# Minibinder mutations on the β-sheet of a plasmid maintenance killer protein

An exposed β-sheet that mixes hydrocarbon side chains with charged ones poses a double problem: a binder has to cover the nonpolar patches while leaving nearby charges either hydrated or paired. The target here, the plasmid maintenance system killer protein from Bacteroidota (possibly one domain of it), offered such a surface. All structures and binding effects were predicted by computation, and none was measured.

Target sequence: MEITFNDQELADLYEGKKVKNKLFRSNPQLVKQFIKAVNWLRSANKIEQLYQINSLNYEKLVGDWAGYSSVRINSKYRLIFKEIVSDKEPFDVLLIAIKEISNHYK

Starting minibinder: DEFLARLLDSMLAILVKYDDFEKSDLESLQSATFEGIKTASPSIARHYKKVYTKVIFKLEDMDQ

The predicted pose of the binder on its target:
């Protein structure tokens, strides 16, 4: 599935570029884990395949986060995104729009 | 095709740089870019997807 980023810093990070953010500069393992999670999203042909990858812990969020989904990056961080779906059958996911990396999602 | 791609990239740059957009203008742009995602060639649709992504998250920030 195709990926976009809300934040150019995340797009740069995914492409292997150095970023100014101290969190990523001081934490190369987090960067590696982020890239791995995004690569799982890219490699999946259908969103339902993500449920089969236990380490991702794919969830559709509820409440204040309704309309968002998440996957695990590590024990502290999750990748927060929207699934942009076609309005025509077969209602395929057109795009995964990545909002942020979060350690406090609700 | 190349002109449209550059236009969409310029629109993205404006969306990143400024925050003083009207909600109704962003809603119109959301609808237009969603149509572009569905109907454009794959190479042009990539540009629509980037603009669409920024528009939807700006709209959500306005609803906060």
């Amino acid at each position: 599935m195709e990926i976009t980023f809300n934040d150019q810093e995340l797009a740069d990070l995914y492409e292997g570029k150095k970023v100014k953010n101290k969190l990523f500069r001081s934490n190369p393992q987090l960067v590696k884990q982020f890239i791995k999670a995004v690569n799982w999203l890219r490699s999946a042909n259908k969103i339902e395949q993500l449920y089969q990858i236990n380490s991702l812990n794919y969830e559709k969020l509820v409440g204040d986060w309704a309309g968002y989904s998440s996957v695990r990056i590590n024990s502290k961080y999750r990748l927060i995104f929207k699934e942009i779906v076609s309005d025509k059958e077969p209602f395929d996911v057109l795009l995964i729009a990545i909002k942020e990396i979060s350690n406090h999602y609700k | 095709d190349e002109f449209l791609a550059r236009l969409l990239d310029s629109m993205l740059a404006i969306l990143v740089k400024y925050d003083d957009f009207e909600k109704s203008d962003l809603e119109s742009l959301q609808s237009a870019t969603f149509e572009g995602i569905k109907t454009a060639s794959p190479s042009i649709a990539r540009h629509y997807k980037k603009v669409y992504t920024k528009v939807i998250f700006k709209l959500e920030d306005m609803d906060q």

The 64-residue binder met the target with two of its helices. Helix 2 lay against target Ile84, Asp87 and Leu94, while helix 3 ran from target Glu2 and Leu95, past Thr4 and Ala97, to Tyr68, Lys82 and Lys99. Every mutation was in the binder, and each mutant was made from and compared with the running best, initially the starting design.

## 1. Phe34Tyr + Thr53Phe

Phe34 in helix 2 rested on target Ile84, Asp87 and Leu94. Thr53 in helix 3 hydrogen-bonded to target Thr4 and touched Ala97. Predicted binding was far weaker, with no reliable bound structure. A phenyl ring at 53 removed the hydroxyl and may have crowded the sheet, although Tyr34 could also have contributed.

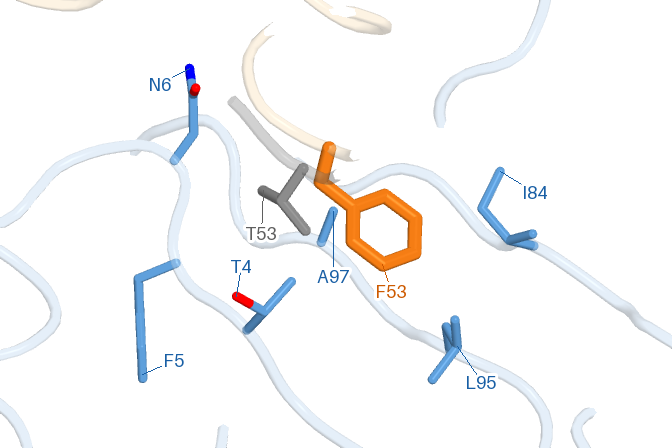
Thr53Phe near target Thr4 and Ala97, with the old side chain gray, the new one orange and target residues blue. Each close-up shows one of several predicted models, with close polar atoms joined by dashes; the discussion ignores those that don't recur across predictions.

## 2. Phe34Lys + Ile56Glu

Charges replaced Phe34, over target Ile84 and Leu94, and Ile56 of helix 3, which grazed target Lys82, Ile84 and Ala97. The predicted effect was strongly negative. The binder could not be placed with confidence, perhaps because charged groups are costly to dehydrate against hydrocarbon.

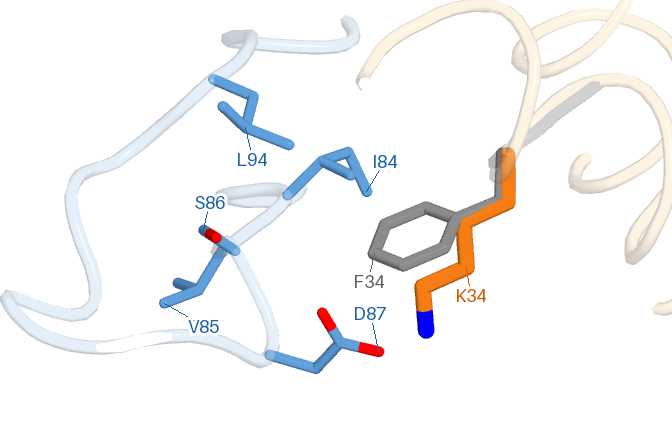
Phe34Lys, overlaid on the earlier pose, near target Ile84, Asp87 and Leu94.

## 3. Val16Tyr + Tyr52Phe

Val16 in helix 1 had no lasting target contact, and Tyr52 in helix 3 leaned on target Ile84. Predicted binding was stronger, and this mutant became the running best. Tyr16 reached target Asp7, while Phe52 stayed on Ile84. The gain may have come from the added contact, a less polar ring beside isoleucine, or both.

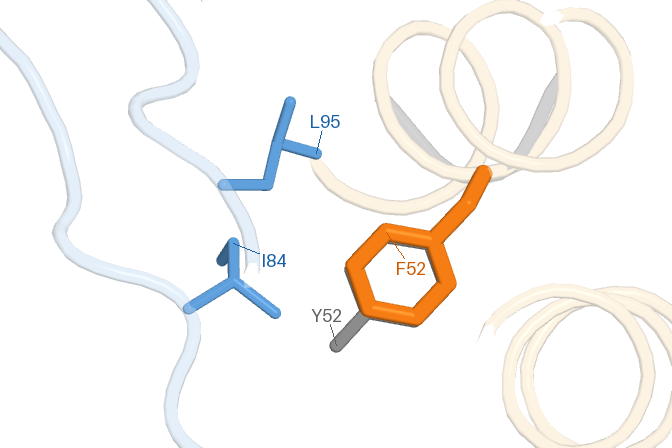
Tyr52Phe beside target Ile84 and Leu95.

## 4. Phe52Asp + Phe57Trp

Phe52 covered target Ile84, and Phe57, further along helix 3, sat among target Asn6, Tyr68, Lys82, Ala97, Ile98 and Lys99. Changing both had a large negative predicted effect. No dependable complex emerged; a carboxylate facing Ile84 and a bulkier ring at 57 were both plausible causes.

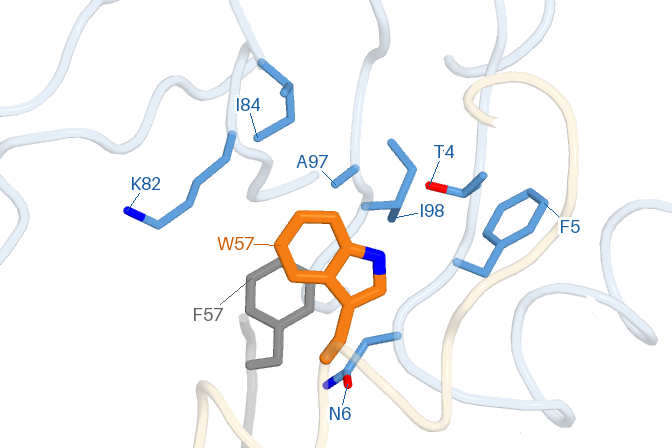
Phe57Trp, overlaid on the earlier pose, near target Asn6, Lys82 and Ala97.

## 5. Phe57Trp + Glu60Lys

Phe57 occupied the site by target Tyr68 and Ala97, and Glu60 in helix 3 formed a salt bridge with target Lys82. Predicted binding weakened. Trp57 added target Trp65 and Phe81 but lost Ile98, while Lys60 lay against target Trp65 and Tyr68 and hydrogen-bonded to the Asp64 backbone. These contacts apparently did not repay the lost ion pair or the altered ring fit.

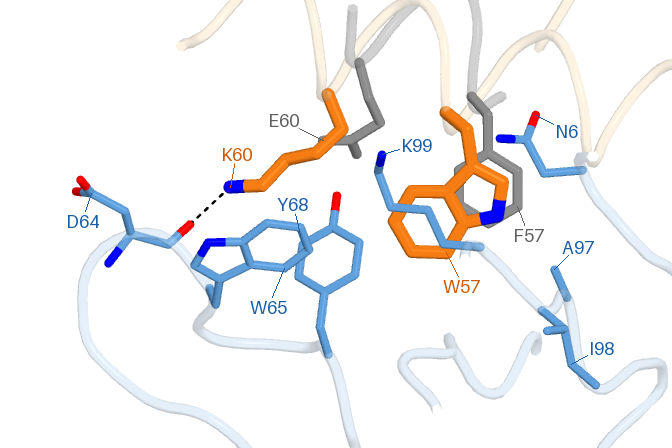
Phe57Trp + Glu60Lys among target Asp64, Trp65, Tyr68 and Ala97.

## 6. Phe52Asp + Asp61Leu

Phe52 contacted target Ile84, and Asp61, late in helix 3, paired with target Lys99. The mutant had much weaker predicted binding. Its position on the target was uncertain, probably reflecting the removal of a nonpolar contact and a salt bridge together.

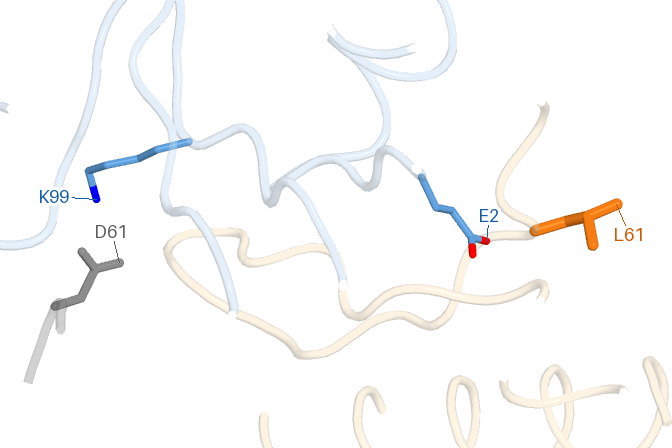
Asp61Leu, overlaid on the earlier pose, with target Glu2 and Lys99.

## 7. Phe34Thr + Phe57Gln

Smaller polar residues replaced Phe34, by target Ile84 and Leu94, and Phe57, by target Tyr68 and Ala97. The predicted effect was negative and large, leaving no well-defined binding mode. Each contacting helix had lost a ring, and presumably much of its buried nonpolar surface.

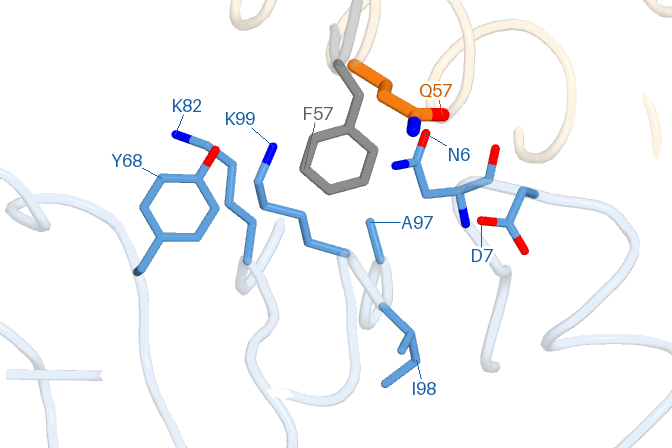
Phe57Gln, overlaid on the earlier pose, near target Tyr68, Lys82 and Ala97.

## 8. Phe34Leu + Arg46Met

Phe34 lay across target Ile84, Asp87 and Leu94, while Arg46 in helix 3 made a salt bridge to target Glu2. Predicted binding came out weaker. Leu34 only brushed Ile84 and Leu94, Met46 touched target Thr4, and binder Glu35 and Lys38 were less engaged with Asp87. Looser helix 2 packing or the missing salt bridge could explain the decline.

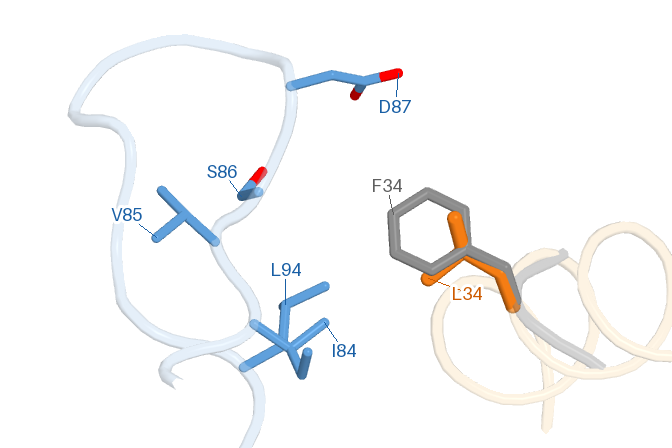
Phe34Leu beside target Ile84, Asp87 and Leu94.

## 9. Phe34Ile + Ile37Val

Phe34 and its helix 2 neighbor Ile37 shared target Leu94. Shrinking both made predicted binding far weaker. Val37 still reached Leu94, but Ile34 hardly met it or Ile84, and binder Lys38 no longer rested on target Asp87. The smaller side chains probably left this patch underfilled.

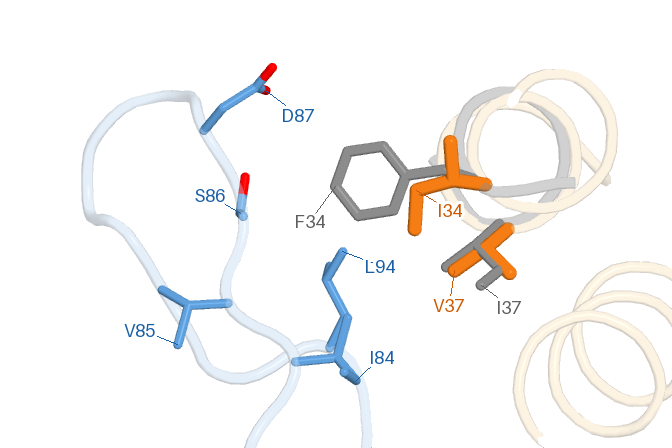
Phe34Ile + Ile37Val facing target Ile84, Asp87 and Leu94.

## 10. Tyr16Met + Glu60Arg

Tyr16 touched target Asp7, and Glu60 paired with target Lys82. Predicted binding was essentially unchanged, so the running best stayed. Met16 skimmed target Gln8, while Arg60 hydrogen-bonded to the target Asp64 backbone and lay along Trp65, Tyr68 and Lys99. These gains may have offset the losses, which included the salt bridge and binder Phe57's contact with Lys82.

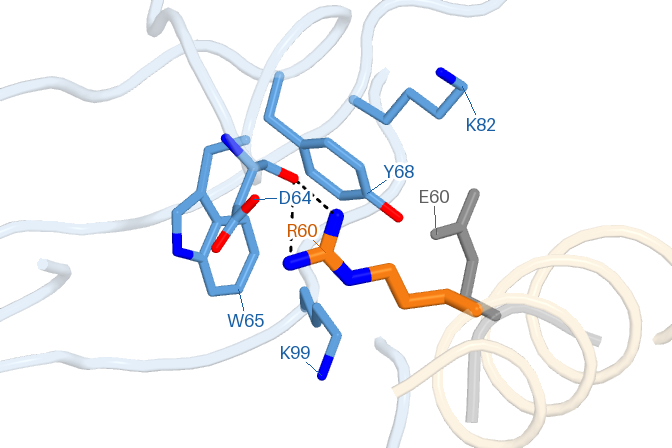
Glu60Arg among target Asp64, Trp65, Tyr68, Lys82 and Lys99.

## 11. Ile37Trp + Ile56Phe

Ile37 sat on target Leu94, while Ile56 made only glancing contact with target Lys82, Ile84 and Ala97. The predicted effect was positive, and both mutations entered the running best. Trp37 spanned target Leu94 and Leu95, and Phe56 settled against Lys82 and Ile84. Fuller coverage likely outweighed losses elsewhere: binder Lys38's packing against target Asp87, Thr53's against Ala97, and Lys49's hydrogen bond to the Leu94 backbone.

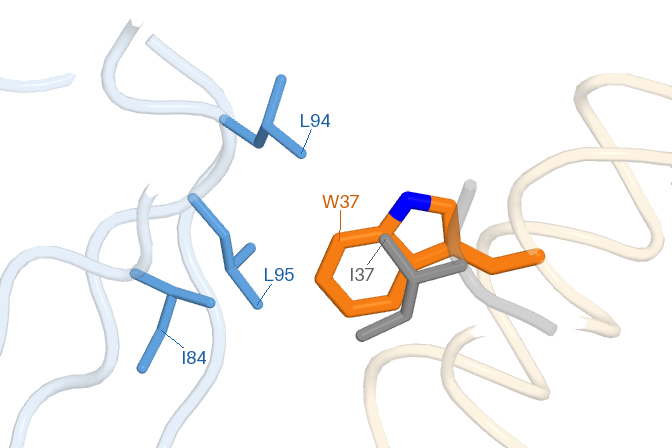
Ile37Trp beside target Ile84, Leu94 and Leu95.

## 12. Tyr48Met + Gln64Arg

Neither Tyr48 in helix 3 nor the binder's terminal Gln64 touched the target consistently. Predicted binding strengthened, making this the running best. Met48 also lacked a steady contact and Arg64 merely grazed target Trp65, so the contacts did not explain the gain.

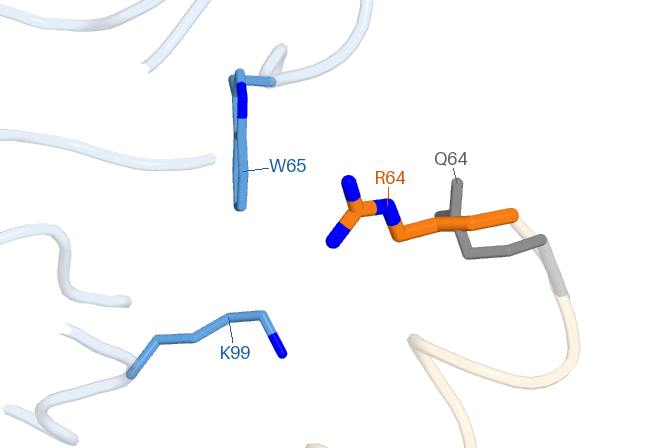
Gln64Arg near target Trp65 and Lys99.

## 13. Lys49Leu + Lys54Leu

In helix 3, Lys49 paired with target Glu2 and lay against Leu95, while Lys54 hydrogen-bonded to the side chain and backbone of target Asn6. Predicted binding became much weaker, and no trustworthy pose remained. Leucine can supply neither salt bridges nor side-chain hydrogen bonds, suggesting that one or both lysines helped position the helix.

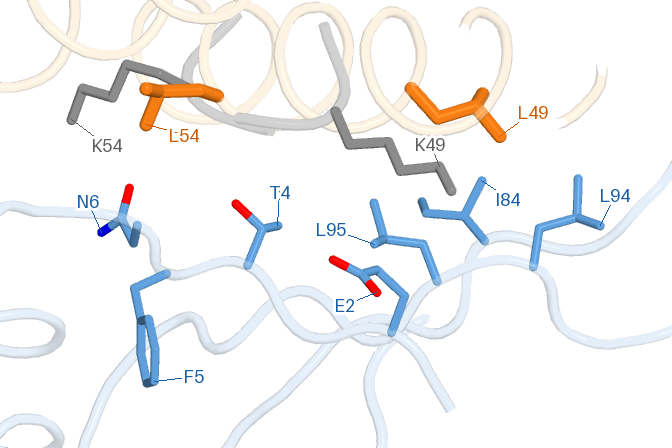
Lys49Leu + Lys54Leu with target Glu2, Asn6 and Leu95.

## 14. Lys38Arg + Thr53Val

Lys38 in helix 2 formed a salt bridge with target Asp87, and Thr53 hydrogen-bonded to target Thr4. A strongly negative predicted effect followed. Arg38 kept the bridge but came near the like charge of target Lys88, while Val53 touched Thr4 and Ala97 without the hydrogen bond. Repulsion, an unpartnered Thr4 hydroxyl, or both may have made these conservative changes costly.

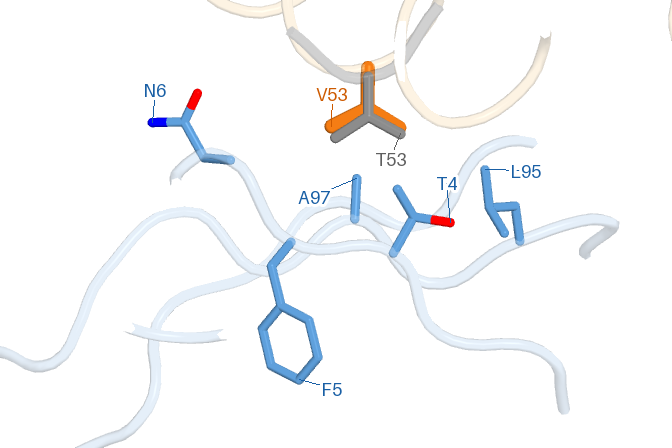
Thr53Val beside target Thr4 and Ala97.

## 15. Glu35Lys + Phe57Tyr

Glu35 in helix 2 sat near the similarly charged target Asp87, and Phe57 nestled among target Tyr68, Lys82 and Ala97. The predicted effect was negative. Lys35 found no steady partner, Tyr57 kept the ring's contacts and hydrogen-bonded to the Lys82 and Ala97 backbone, and binder Asp61 lost its bridge to target Lys99. The new bonds may not have paid for that loss and for dehydrating the hydroxyl.

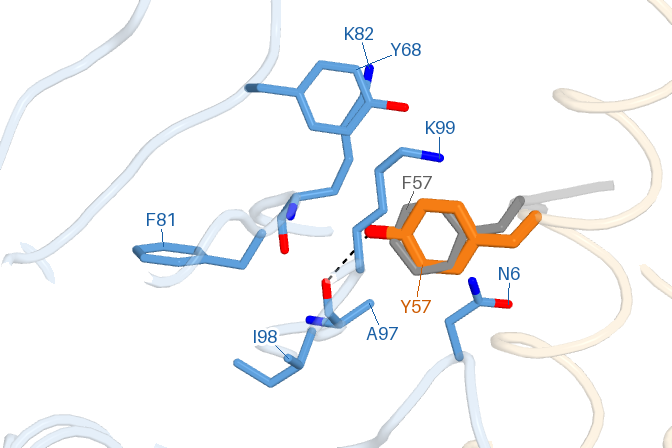
Phe57Tyr among target Tyr68, Lys82, Ala97 and Lys99.

## 16. Lys50Ser + Phe56Ile

Lys50 in helix 3 lightly touched target Thr4, and Phe56 pressed against target Lys82 and Ile84. This pair weakened predicted binding. Ser50 still grazed Thr4, but Ile56 made only faint contacts and binder Trp37 left target Leu94. Binder Glu60 traded its Tyr68 hydrogen bond for the Lys82 salt bridge, and Thr53 gained target Phe5. Losing the ring seemed the likelier cause, although it was not tested alone.

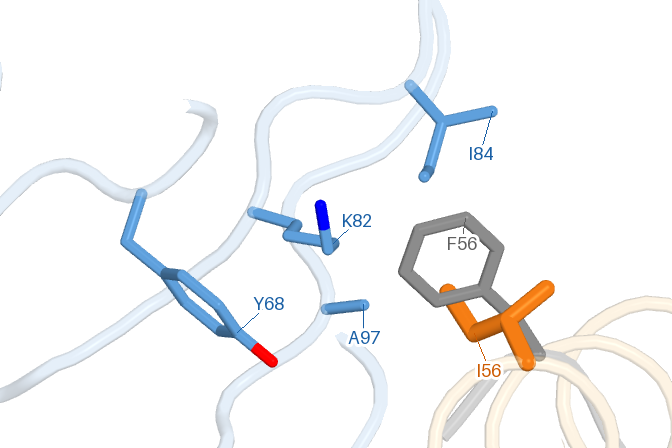
Phe56Ile near target Lys82, Ile84 and Ala97.

## 17. Phe52Tyr + Phe57Glu

Phe52 lay on target Ile84, and Phe57 filled the site around target Ala97. Predicted binding was far weaker, without a credible bound arrangement. Because the starting design had accommodated Tyr52, the charge at 57 was the more probable culprit.

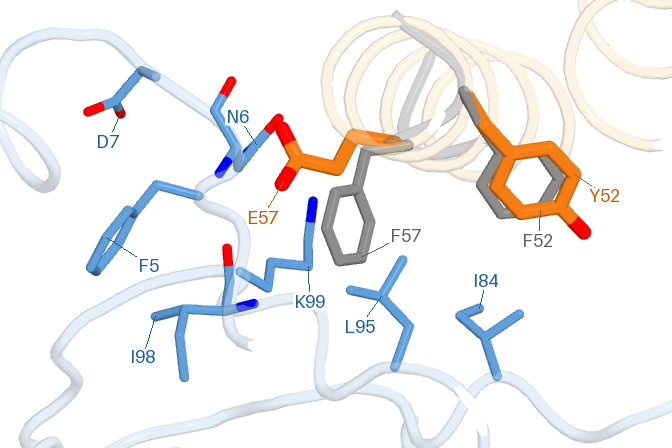
Phe52Tyr + Phe57Glu, overlaid on the earlier pose, near target Asn6, Ile84 and Lys99.

## 18. Lys49His + Phe56Trp

Lys49 was ion-paired with target Glu2, and Phe56 covered target Lys82 and Ile84. Together the mutations had a large negative predicted effect. His49 touched Glu2 and Leu95 without a salt bridge. Trp56 retained its neighbors, but binder Phe34 and Trp37 lost target Leu94, and Trp37 also lost Leu95. The missing charge may have mattered, or the larger ring may have displaced helix 2.

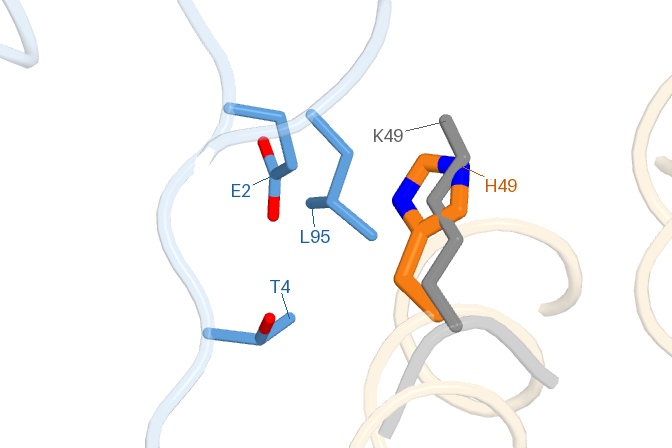
Lys49His beside target Glu2, Thr4 and Leu95.

## The final design and what the target wants

The overall best was mutant 12, carrying Val16Tyr + Ile37Trp + Tyr48Met + Tyr52Phe + Ile56Phe + Gln64Arg. Its interface was modelled with confidence, and its predicted binding was far stronger than the starting design's.

Final sequence: DEFLARLLDSMLAILYKYDDFEKSDLESLQSATFEGWKTASPSIARHMKKVFTKVFFKLEDMDR

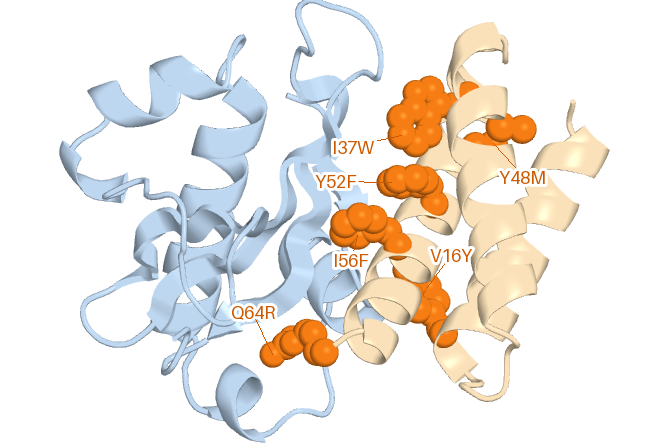
The final complex, with the target pale blue, the binder pale orange and side chains that differ from the start as orange spheres.

The predictions favored an aromatic center, though paired mutations left each individual preference an inference. Binder Phe34 and Trp37 covered target Leu94, Phe52 and Phe56 covered target Ile84, and Phe57 filled the site by target Tyr68, Lys82 and Ala97. Binder Tyr16 extended the interface to target Asp7 and Gln8 but appeared replaceable.

Around that center, they favored matched polar partners: binder Lys38 for target Asp87, Lys49 for Glu2, the Thr53 hydroxyl for Thr4, Lys54 for Asn6 and Asp61 for Lys99. Binder position 60 seemed more permissive, with arginine tolerated in one mutant.

The predictions disfavored mutants that put charges in place of the central nonpolar residues, shrank Phe34, or removed those polar partners. Extra bulk had limits too: tryptophan was part of a gain at 37, but every mutant with tryptophan at 56 or 57, or tyrosine at 34 or 57, had weaker predicted binding, even when it made additional contacts.